# Mutating a helical minibinder against a Rickettsiella Hpt domain

The binder covered a mostly helical face of an Hpt domain protein from Rickettsiella. In the middle of that face, a glycine lay among leucine, threonine and tyrosine side chains. Lysines and a histidine lined one side of this patch, and an acidic loop bordered another.

Target sequence, possibly one domain of a larger protein: MEKDRPTLAIINLDLDKEFTKDSYKLLRELLQHFIKEVPEFQKEINHAFQDKEKQKLNDQLHKLTGSCLYCGLDRLKTSLLLLKAAINENNYDRNLLDDLNQEMKNAKEEAKNFIVIASTVGTKQSRK

Starting binder, 63 residues: MTIAELKQRLRELKAERLGIAFPIANLGLSDEQFDRKFARHEEVSAMIRETRRELREAEAAAQ

Folding the sequences together gives this model.
């Protein structure tokens, strides 16, 4: 089965010819964990933003950035860093929060699509 | 660099990058600590991309 789609932001992290089933399973597990955590990240980030709880907001932005580094979520990472920079200047820019919320939804959807594709690959090759 | 040396460099860079991501995701870093670790993570990622390109070129030349 040929894949002509653009590389998902999640897949772009060094999936090359050395990718094994065990590595693929690990990435799938990391993405499943990310998908499960996104609602809590959204809740905590938006609440801390509304109440201008700068330290709590930064803690969540740092941790979600770390998750993006594990999973290769480059677009979400970029949105996180833009908001972090604004908050460090005490600029609670609602447009940056709205962009981050949209990118969390986008990353969650892309992660779900990757897991569906990964499940198909994981069951392949009974025909050989 | 040889193909074997490039592959070893990739393994070392990937290990370094993982060692950077753990503290970011799991520890309460100060803003300064986060910025330093994140900048290094991005730098290593660029090195990985460059080393992959070099490896592909070396493999193609060896065919």
């Amino acid at each position: 089965m040929e894949k002509d789609r653009p590389t998902l932001a999640i897949i772009n992290l060094d999936l090359d010819k050395e990718f094994t089933k065990d590595s693929y399973k690990l990435l799938r597990e990391l993405l499943q964990h990310f998908i499960k955590e996104v609602p809590e990240f959204q809740k905590e980030i938006n609440h801390a933003f509304q109440d201008k709880e700068k330290q709590k907001l930064n803690d969540q932005l740092h941790k979600l950035t770390g998750s993006c580094l594990y999973c290769g979520l480059d677009r979400l990472k970029t949105s996180l860093l833009l908001l972090k920079a604004a908050i460090n200047e005490n600029n609670y820019d609602r447009n940056l929060l709205d962009d981050l919320n949209q990118e969390m939804k986008n990353a969650k959807e892309e992660a779900k699509n990757f897991i569906v594709i990964a499940s198909t690959v994981g069951t392949k090759q009974s025909r050989k | 660099m040889t193909i074997a040396e490039l592959k070893q460099r990739l393994r070392e860079l990937k290990a370094e990058r993982l060692g950077i991501a753990f503290p970011i995701a799991n520890l309460g870093l100060s803003d300064e600590q986060f910025d330093r670790k994140f900048a290094r993570h991005e730098e290593v990622s660029a090195m990985i991309r460059e080393t992959r390109r070099e490896l592909r070129e070396a493999e193609a030349a060896a065919q």

All structures here were computed, and every gain, loss or tie in binding was a prediction rather than a measurement.

The binder's first helix lay across target Gly66, Leu69 and Tyr70. Its second helix reached toward target His62, Lys77, Leu81 and Lys84, and both helices touched Asp14 in the acidic loop. Each trial was made on, and compared with, the best design up to that point, called the parent sequence. Mutated positions always belong to the binder.

## Trial 1: glutamate 42 to glutamine

Glu42, in the second helix, formed a salt bridge with target Lys77. With glutamine there, the design ranked far lower, and no reliable bound arrangement emerged. Glutamine has nearly the same shape but no charge, which suggests that the starting interface depended on an acid near this lysine.

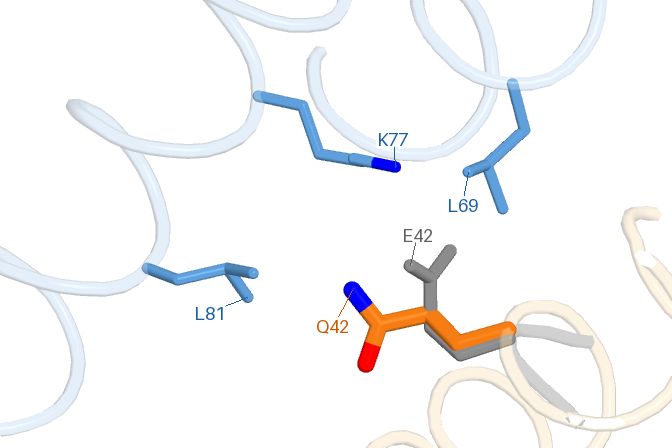
Glutamate 42 to glutamine, overlaid on the parent pose near target Leu69, Lys77 and Leu81, with the old side chain gray, the new one orange and target residues blue. Each close-up shows one of several predicted models, with close polar atoms joined by dashes; the discussion ignores those that don't recur across predictions.

## Trial 2: arginine 17 to lysine

Arg17, in the first helix, paired with target Asp14. Predicted binding was much weaker with lysine, and the binder could not be placed with confidence. The charge was unchanged, so geometry may have mattered: arginine reaches farther, and its flat guanidinium group can engage both oxygens of a carboxylate.

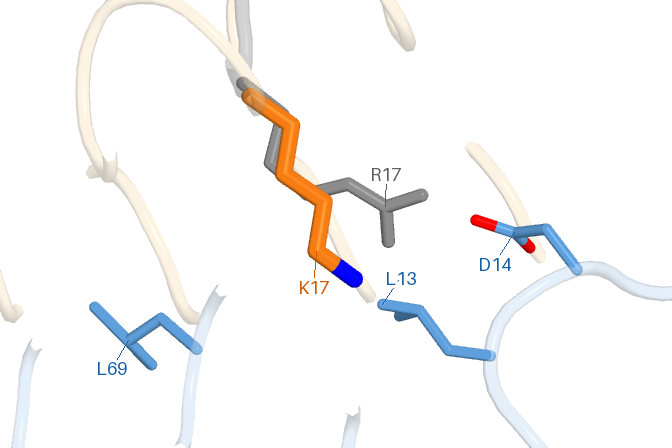
Arginine 17 to lysine, superimposed on the parent pose beside target Leu13, Asp14 and Leu69.

## Trial 3: histidine 41 to tyrosine

His41 rested against target Leu69 from the second helix. The tyrosine variant came out far behind in the prediction, with its position on the target uncertain. Tyrosine can pack well against leucine, but it is longer than histidine and may not have fitted here.

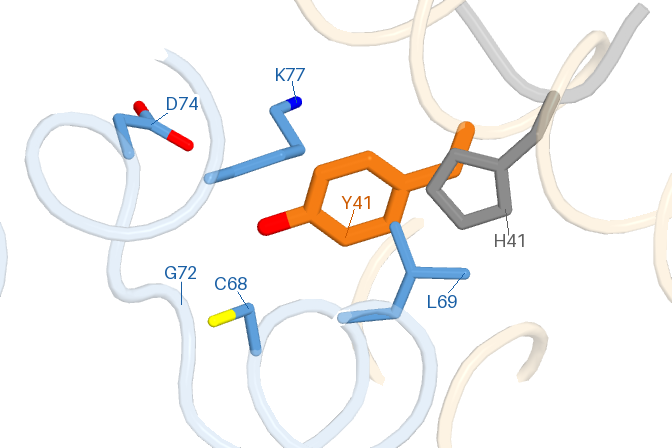
Histidine 41 to tyrosine, with target Cys68, Leu69, Asp74 and Lys77 nearby.

## Trial 4: lysine 14 to histidine and glutamate 42 to arginine

Binder Lys14, in the first helix, lay against target Asp14, while Glu42 paired with target Lys77. The double mutant ranked far lower and had no trustworthy pose. Histidine is shorter than lysine and mostly neutral, and arginine would bring a positive charge toward Lys77. The reversal could explain the loss, since merely neutralizing Glu42 had been costly, but the histidine was never tested alone.

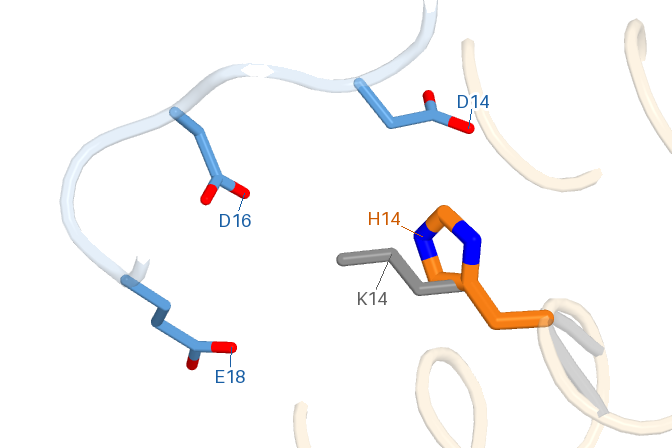
Lysine 14 to histidine, laid onto the parent pose next to target Asp14, Asp16 and Glu18.

## Trial 5: phenylalanine 22 to alanine

Phe22, in the first helix, packed against target Tyr70. Cutting it back to alanine made predicted binding much weaker and left the complex poorly defined. A methyl group probably could not replace the broad nonpolar surface that the ring had offered the tyrosine.

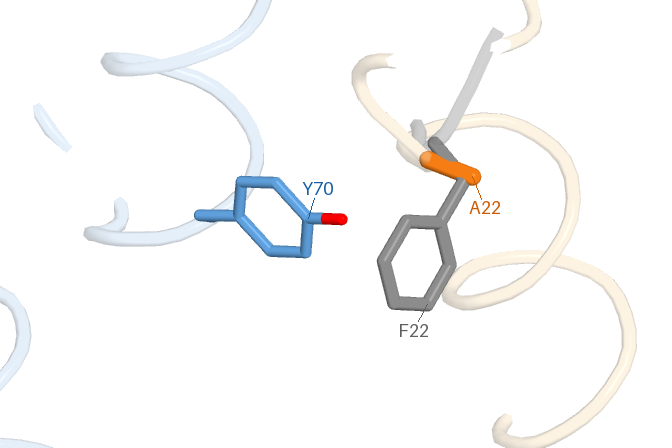
Phenylalanine 22 to alanine, overlaid on the parent pose beside target Tyr70.

## Trial 6: isoleucine 24 to glutamine

Ile24, also in the first helix, covered target Gly66 and Leu69. The glutamine variant ranked lower, and its docking was uncertain. Because glycine has no side chain, it leaves a shallow hollow in a helix surface. A compact hydrocarbon can fill that space, whereas an amide would likely be buried without good hydrogen-bond partners.

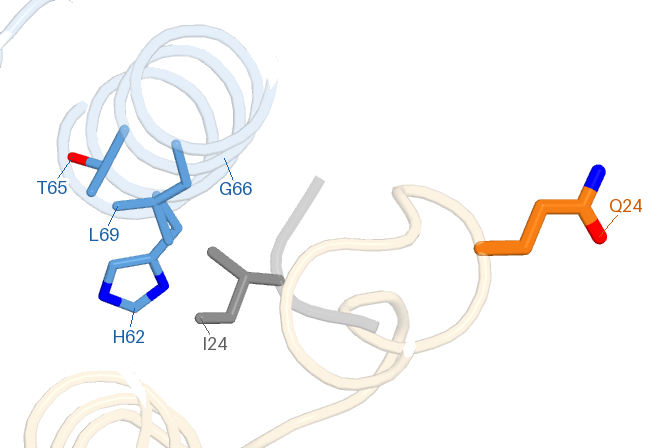
Isoleucine 24 to glutamine, placed on the parent pose near target His62, Thr65, Gly66 and Leu69.

## Trial 7: aspartate 31 to phenylalanine and phenylalanine 34 to alanine

In the second helix, Asp31 made a salt bridge with target Lys84, and Phe34 nestled among target His62, Thr65, Leu81 and Lys84. This pair of mutations came out far behind in the prediction, without a dependable model of the complex. A charge pair and a well-packed ring were removed together, so either loss could have been responsible. The new ring at 31 evidently did not compensate.

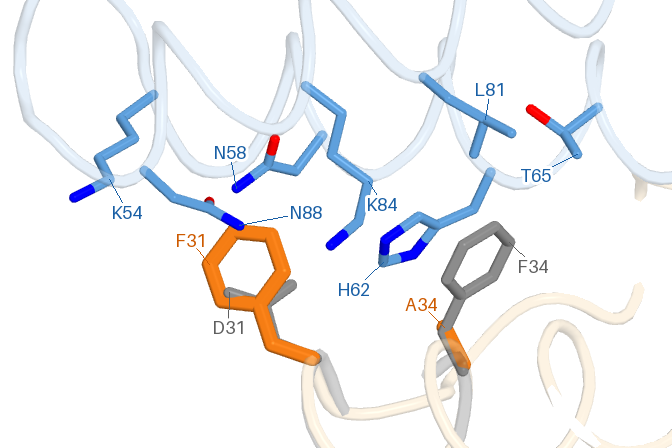
Aspartate 31 to phenylalanine and phenylalanine 34 to alanine, shown on the parent pose with target His62, Thr65, Leu81 and Lys84.

## Trial 8: phenylalanine 38 to proline

Phe38 sat against target Thr65, Leu69, Lys77 and Leu81. Predicted binding was far weaker with proline, and no convincing binding mode was found. Besides removing the ring, proline lacks the backbone NH needed within a helix, so lost packing and a distorted second helix were both plausible causes.

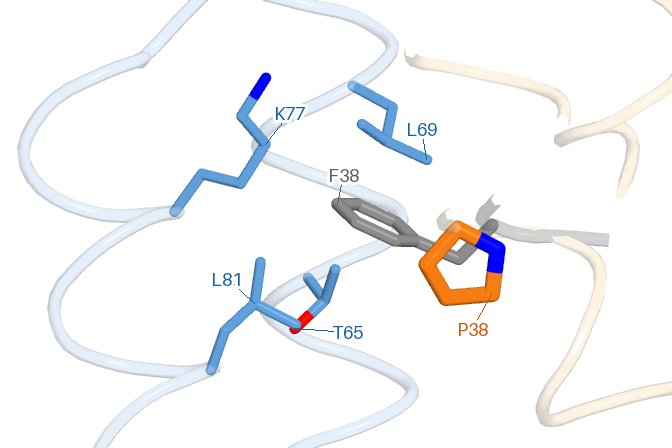
Phenylalanine 38 to proline, superimposed on the parent pose among target Thr65, Leu69, Lys77 and Leu81.

## Trial 9: arginine 17 to lysine and aspartate 31 to glutamate

Arg17 and Asp31 formed salt bridges with target Asp14 and Lys84, respectively, and both mutations kept the original charge. The design ranked lower, again with an unreliable pose. Lysine 17 alone had caused a larger drop, so it could account for this one. Glutamate may have softened the loss, but two uncertain complexes could not show how.

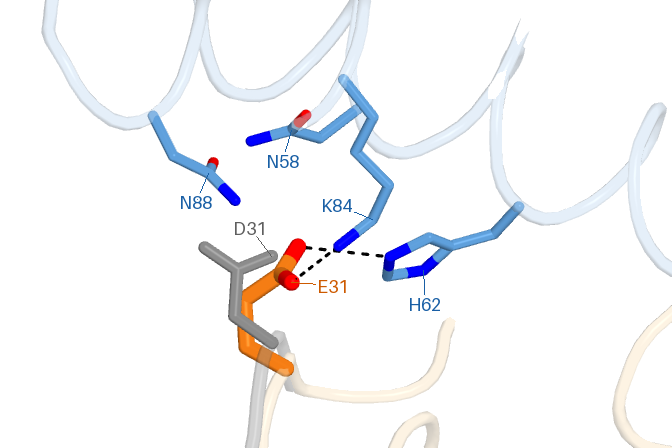
Aspartate 31 to glutamate, near target Asn58, His62, Lys84 and Asn88.

## Trial 10: arginine 17 to valine and isoleucine 24 to tyrosine

Arg17 paired with target Asp14, and Ile24 lay over target Gly66 and Leu69. The variant fell far behind in the prediction and did not settle clearly on the target. Valine cannot make a salt bridge, and tyrosine may have been too bulky for the hollow. Their separate effects were not resolved.

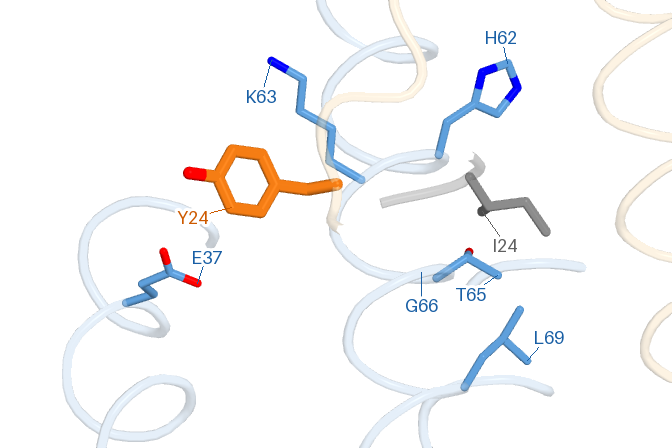
Isoleucine 24 to tyrosine, overlaid on the parent pose near target His62, Thr65, Gly66 and Leu69.

## Trial 11: isoleucine 24 to arginine

This time Ile24, with its contacts to target Gly66 and Leu69, was changed alone to a charged residue. Arginine ranked far lower and gave no credible placement. Together with the glutamine result, this suggested that long, polar side chains suited the site poorly, with a buried charge probably adding to the cost.

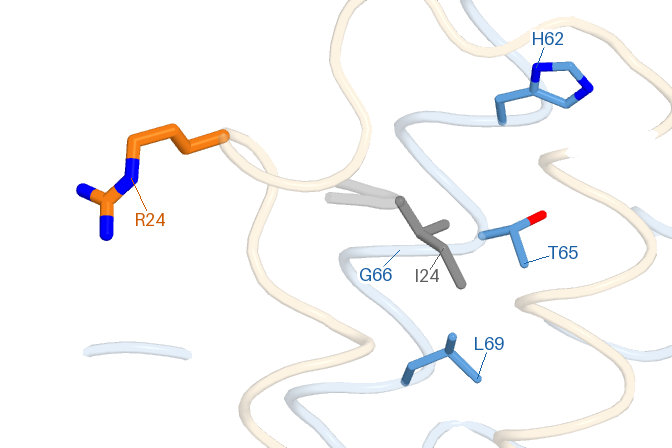
Isoleucine 24 to arginine, laid onto the parent pose by target His62, Thr65, Gly66 and Leu69.

## Trial 12: proline 23 to glutamate

Pro23 lay within the first helix and had no consistent contact with the target. Predicted binding was stronger with glutamate, and this variant became the parent sequence. Glu23 made no lasting contact either, so the benefit was probably indirect. Replacing proline restores a backbone hydrogen-bond donor and may have steadied the stretch carrying Phe22, Ile24 and Ala25.

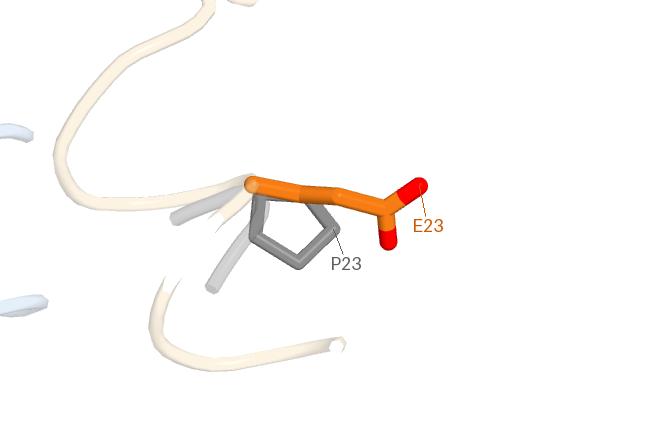
Proline 23 to glutamate, with no target residue close enough to be drawn.

## Trial 13: isoleucine 24 to histidine and arginine 52 to histidine

In the new parent sequence, Ile24 touched target Thr65 and Gly66. Arg52, in the second helix, formed salt bridges with target Asp14 and Asp16, and also packed against Asp14 and hydrogen-bonded to its backbone. With both histidines, the design came out far behind in the prediction, and its pose was in doubt. A polar ring at 24 fitted the pattern of earlier losses there, while histidine at 52 lacked arginine's reach and dependable charge. Either could have contributed.

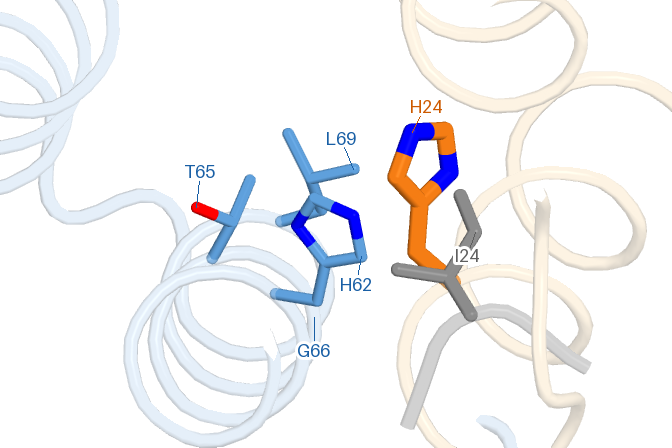
Isoleucine 24 to histidine, beside target His62, Thr65, Gly66 and Leu69.

## Trial 14: asparagine 26 to aspartate

Asn26, at the end of the first helix, only grazed target Tyr70. The aspartate variant ranked higher and was carried forward along with Glu23. Asp26 had no persistent target contact, and the model also lost the salt bridge from Arg17 to target Asp14 and the hydrogen bond from Arg52 to that residue's backbone. The contacts therefore did not explain the gain.

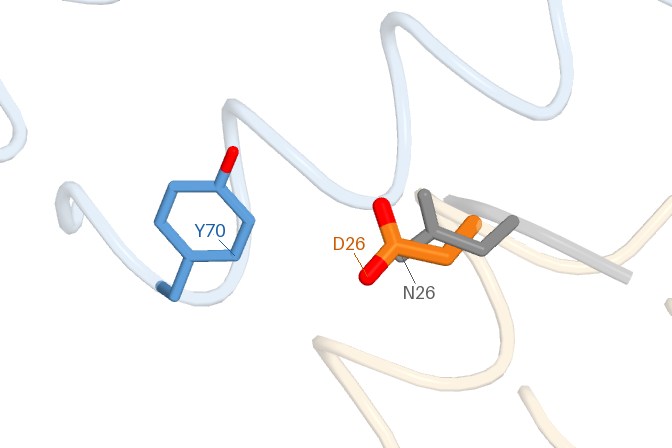
Asparagine 26 to aspartate, near target Tyr70.

## Trial 15: leucine 27 to glycine and glutamate 50 to glutamine

Neither Leu27, in the loop between the helices, nor Glu50, in the second helix, touched the target consistently. The double mutant came out ahead in the prediction, and both mutations entered the parent sequence. Gly27 lightly brushed target Asp59 and Lys63, the backbone of binder Gly28 gained a hydrogen bond to Asp59, and Gln50 stayed out of steady contact. Glycine's flexibility may have let the loop approach the target, although the two mutations were not separated.

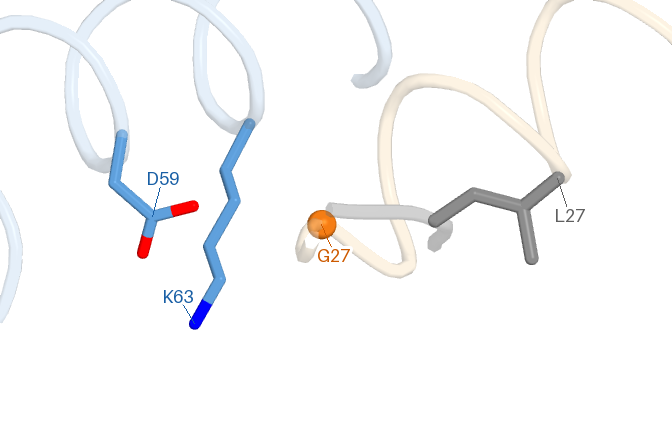
Leucine 27 to glycine, next to target Asp59 and Lys63.

## Trial 16: glycine 27 to histidine

Gly27 made only glancing contact with target Asp59 and Lys63. Predicted binding was weaker with histidine, so glycine stayed. His27 found no regular partner, and the bond from Gly28 to Asp59 disappeared, while the backbone of binder Leu29 gained one to target His62. Both leucine and histidine at 27 lacked the Asp59 bond, supporting the idea that glycine allowed a favorable loop shape.

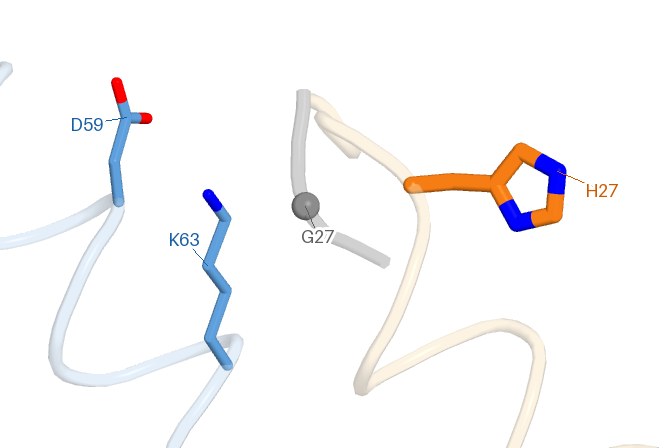
Glycine 27 to histidine, with target Asp59 and Lys63.

## Trial 17: aspartate 31 to serine

By now Asp31 was hydrogen-bonded to target His62, in place of its original pairing with Lys84. The serine variant ranked about level, and the parent sequence kept aspartate. Ser31 only skimmed target Asn58, His62 and Lys84, while binder Asp35 gained a salt bridge with Lys84. That pairing may have offset the lost hydrogen bond.

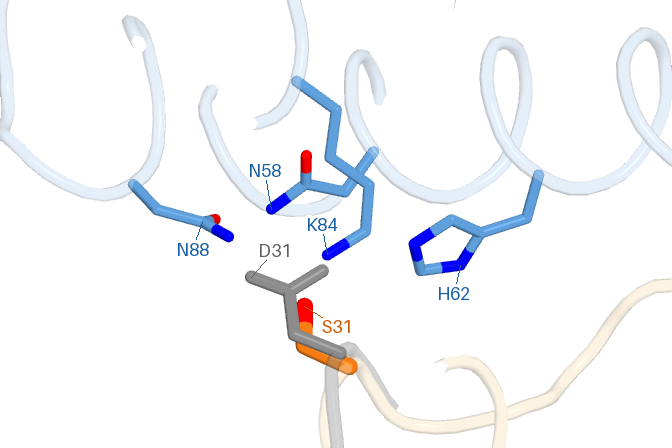
Aspartate 31 to serine, with the parent binder overlaid on the new pose near target Asn58, His62, Lys84 and Asn88.

## The final design

The best design was the one from trial 15. It carried proline 23 to glutamate, asparagine 26 to aspartate, leucine 27 to glycine and glutamate 50 to glutamine. It ranked far higher than the start, and its interface was predicted with confidence.

Final binder: MTIAELKQRLRELKAERLGIAFEIADGGLSDEQFDRKFARHEEVSAMIRQTRRELREAEAAAQ

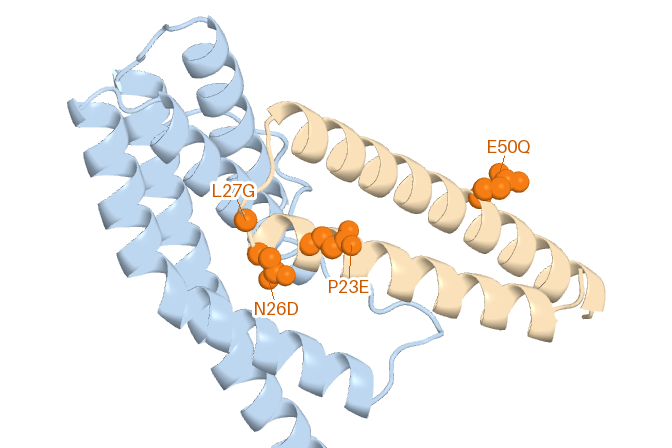
The whole final complex, with the target pale blue, the binder pale orange and the side chains that differ from the start as orange spheres.

## What this target wants from a binder

The predictions favored a closely fitted, mostly nonpolar center. In the final model, binder Leu18, Ala21, Phe22 and Ala25 surrounded target Tyr70, and Ile24 covered target Thr65 and Gly66. Binder Phe34, Phe38 and His41 extended the packing across target His62, Thr65, Leu69, Leu81 and Lys84. The clearest preferences were a large ring at 22, a compact hydrophobic residue at 24 and histidine over tyrosine at 41. The rings at 34 and 38 also looked worth keeping, though their tests were less clean.

At the acidic loop, the models favored long, positive side chains. Binder Lys14 paired with target Glu18, Arg17 again with Asp14, and Arg52 with Asp14 and Asp16. On the lysine-rich side, glutamate at 42 was preferred in the starting design, although its salt bridge was absent from the final model. Position 31 accepted either aspartate or serine.

The predicted gains all came from positions with little or no direct contact: glutamate in place of a helical proline at 23, aspartate at 26, and glycine at 27 introduced together with glutamine at 50. The predictions argued against proline within these helices, polar or bulky residues over target Gly66, histidine at 27, and assuming that lysine can stand in for arginine at 17.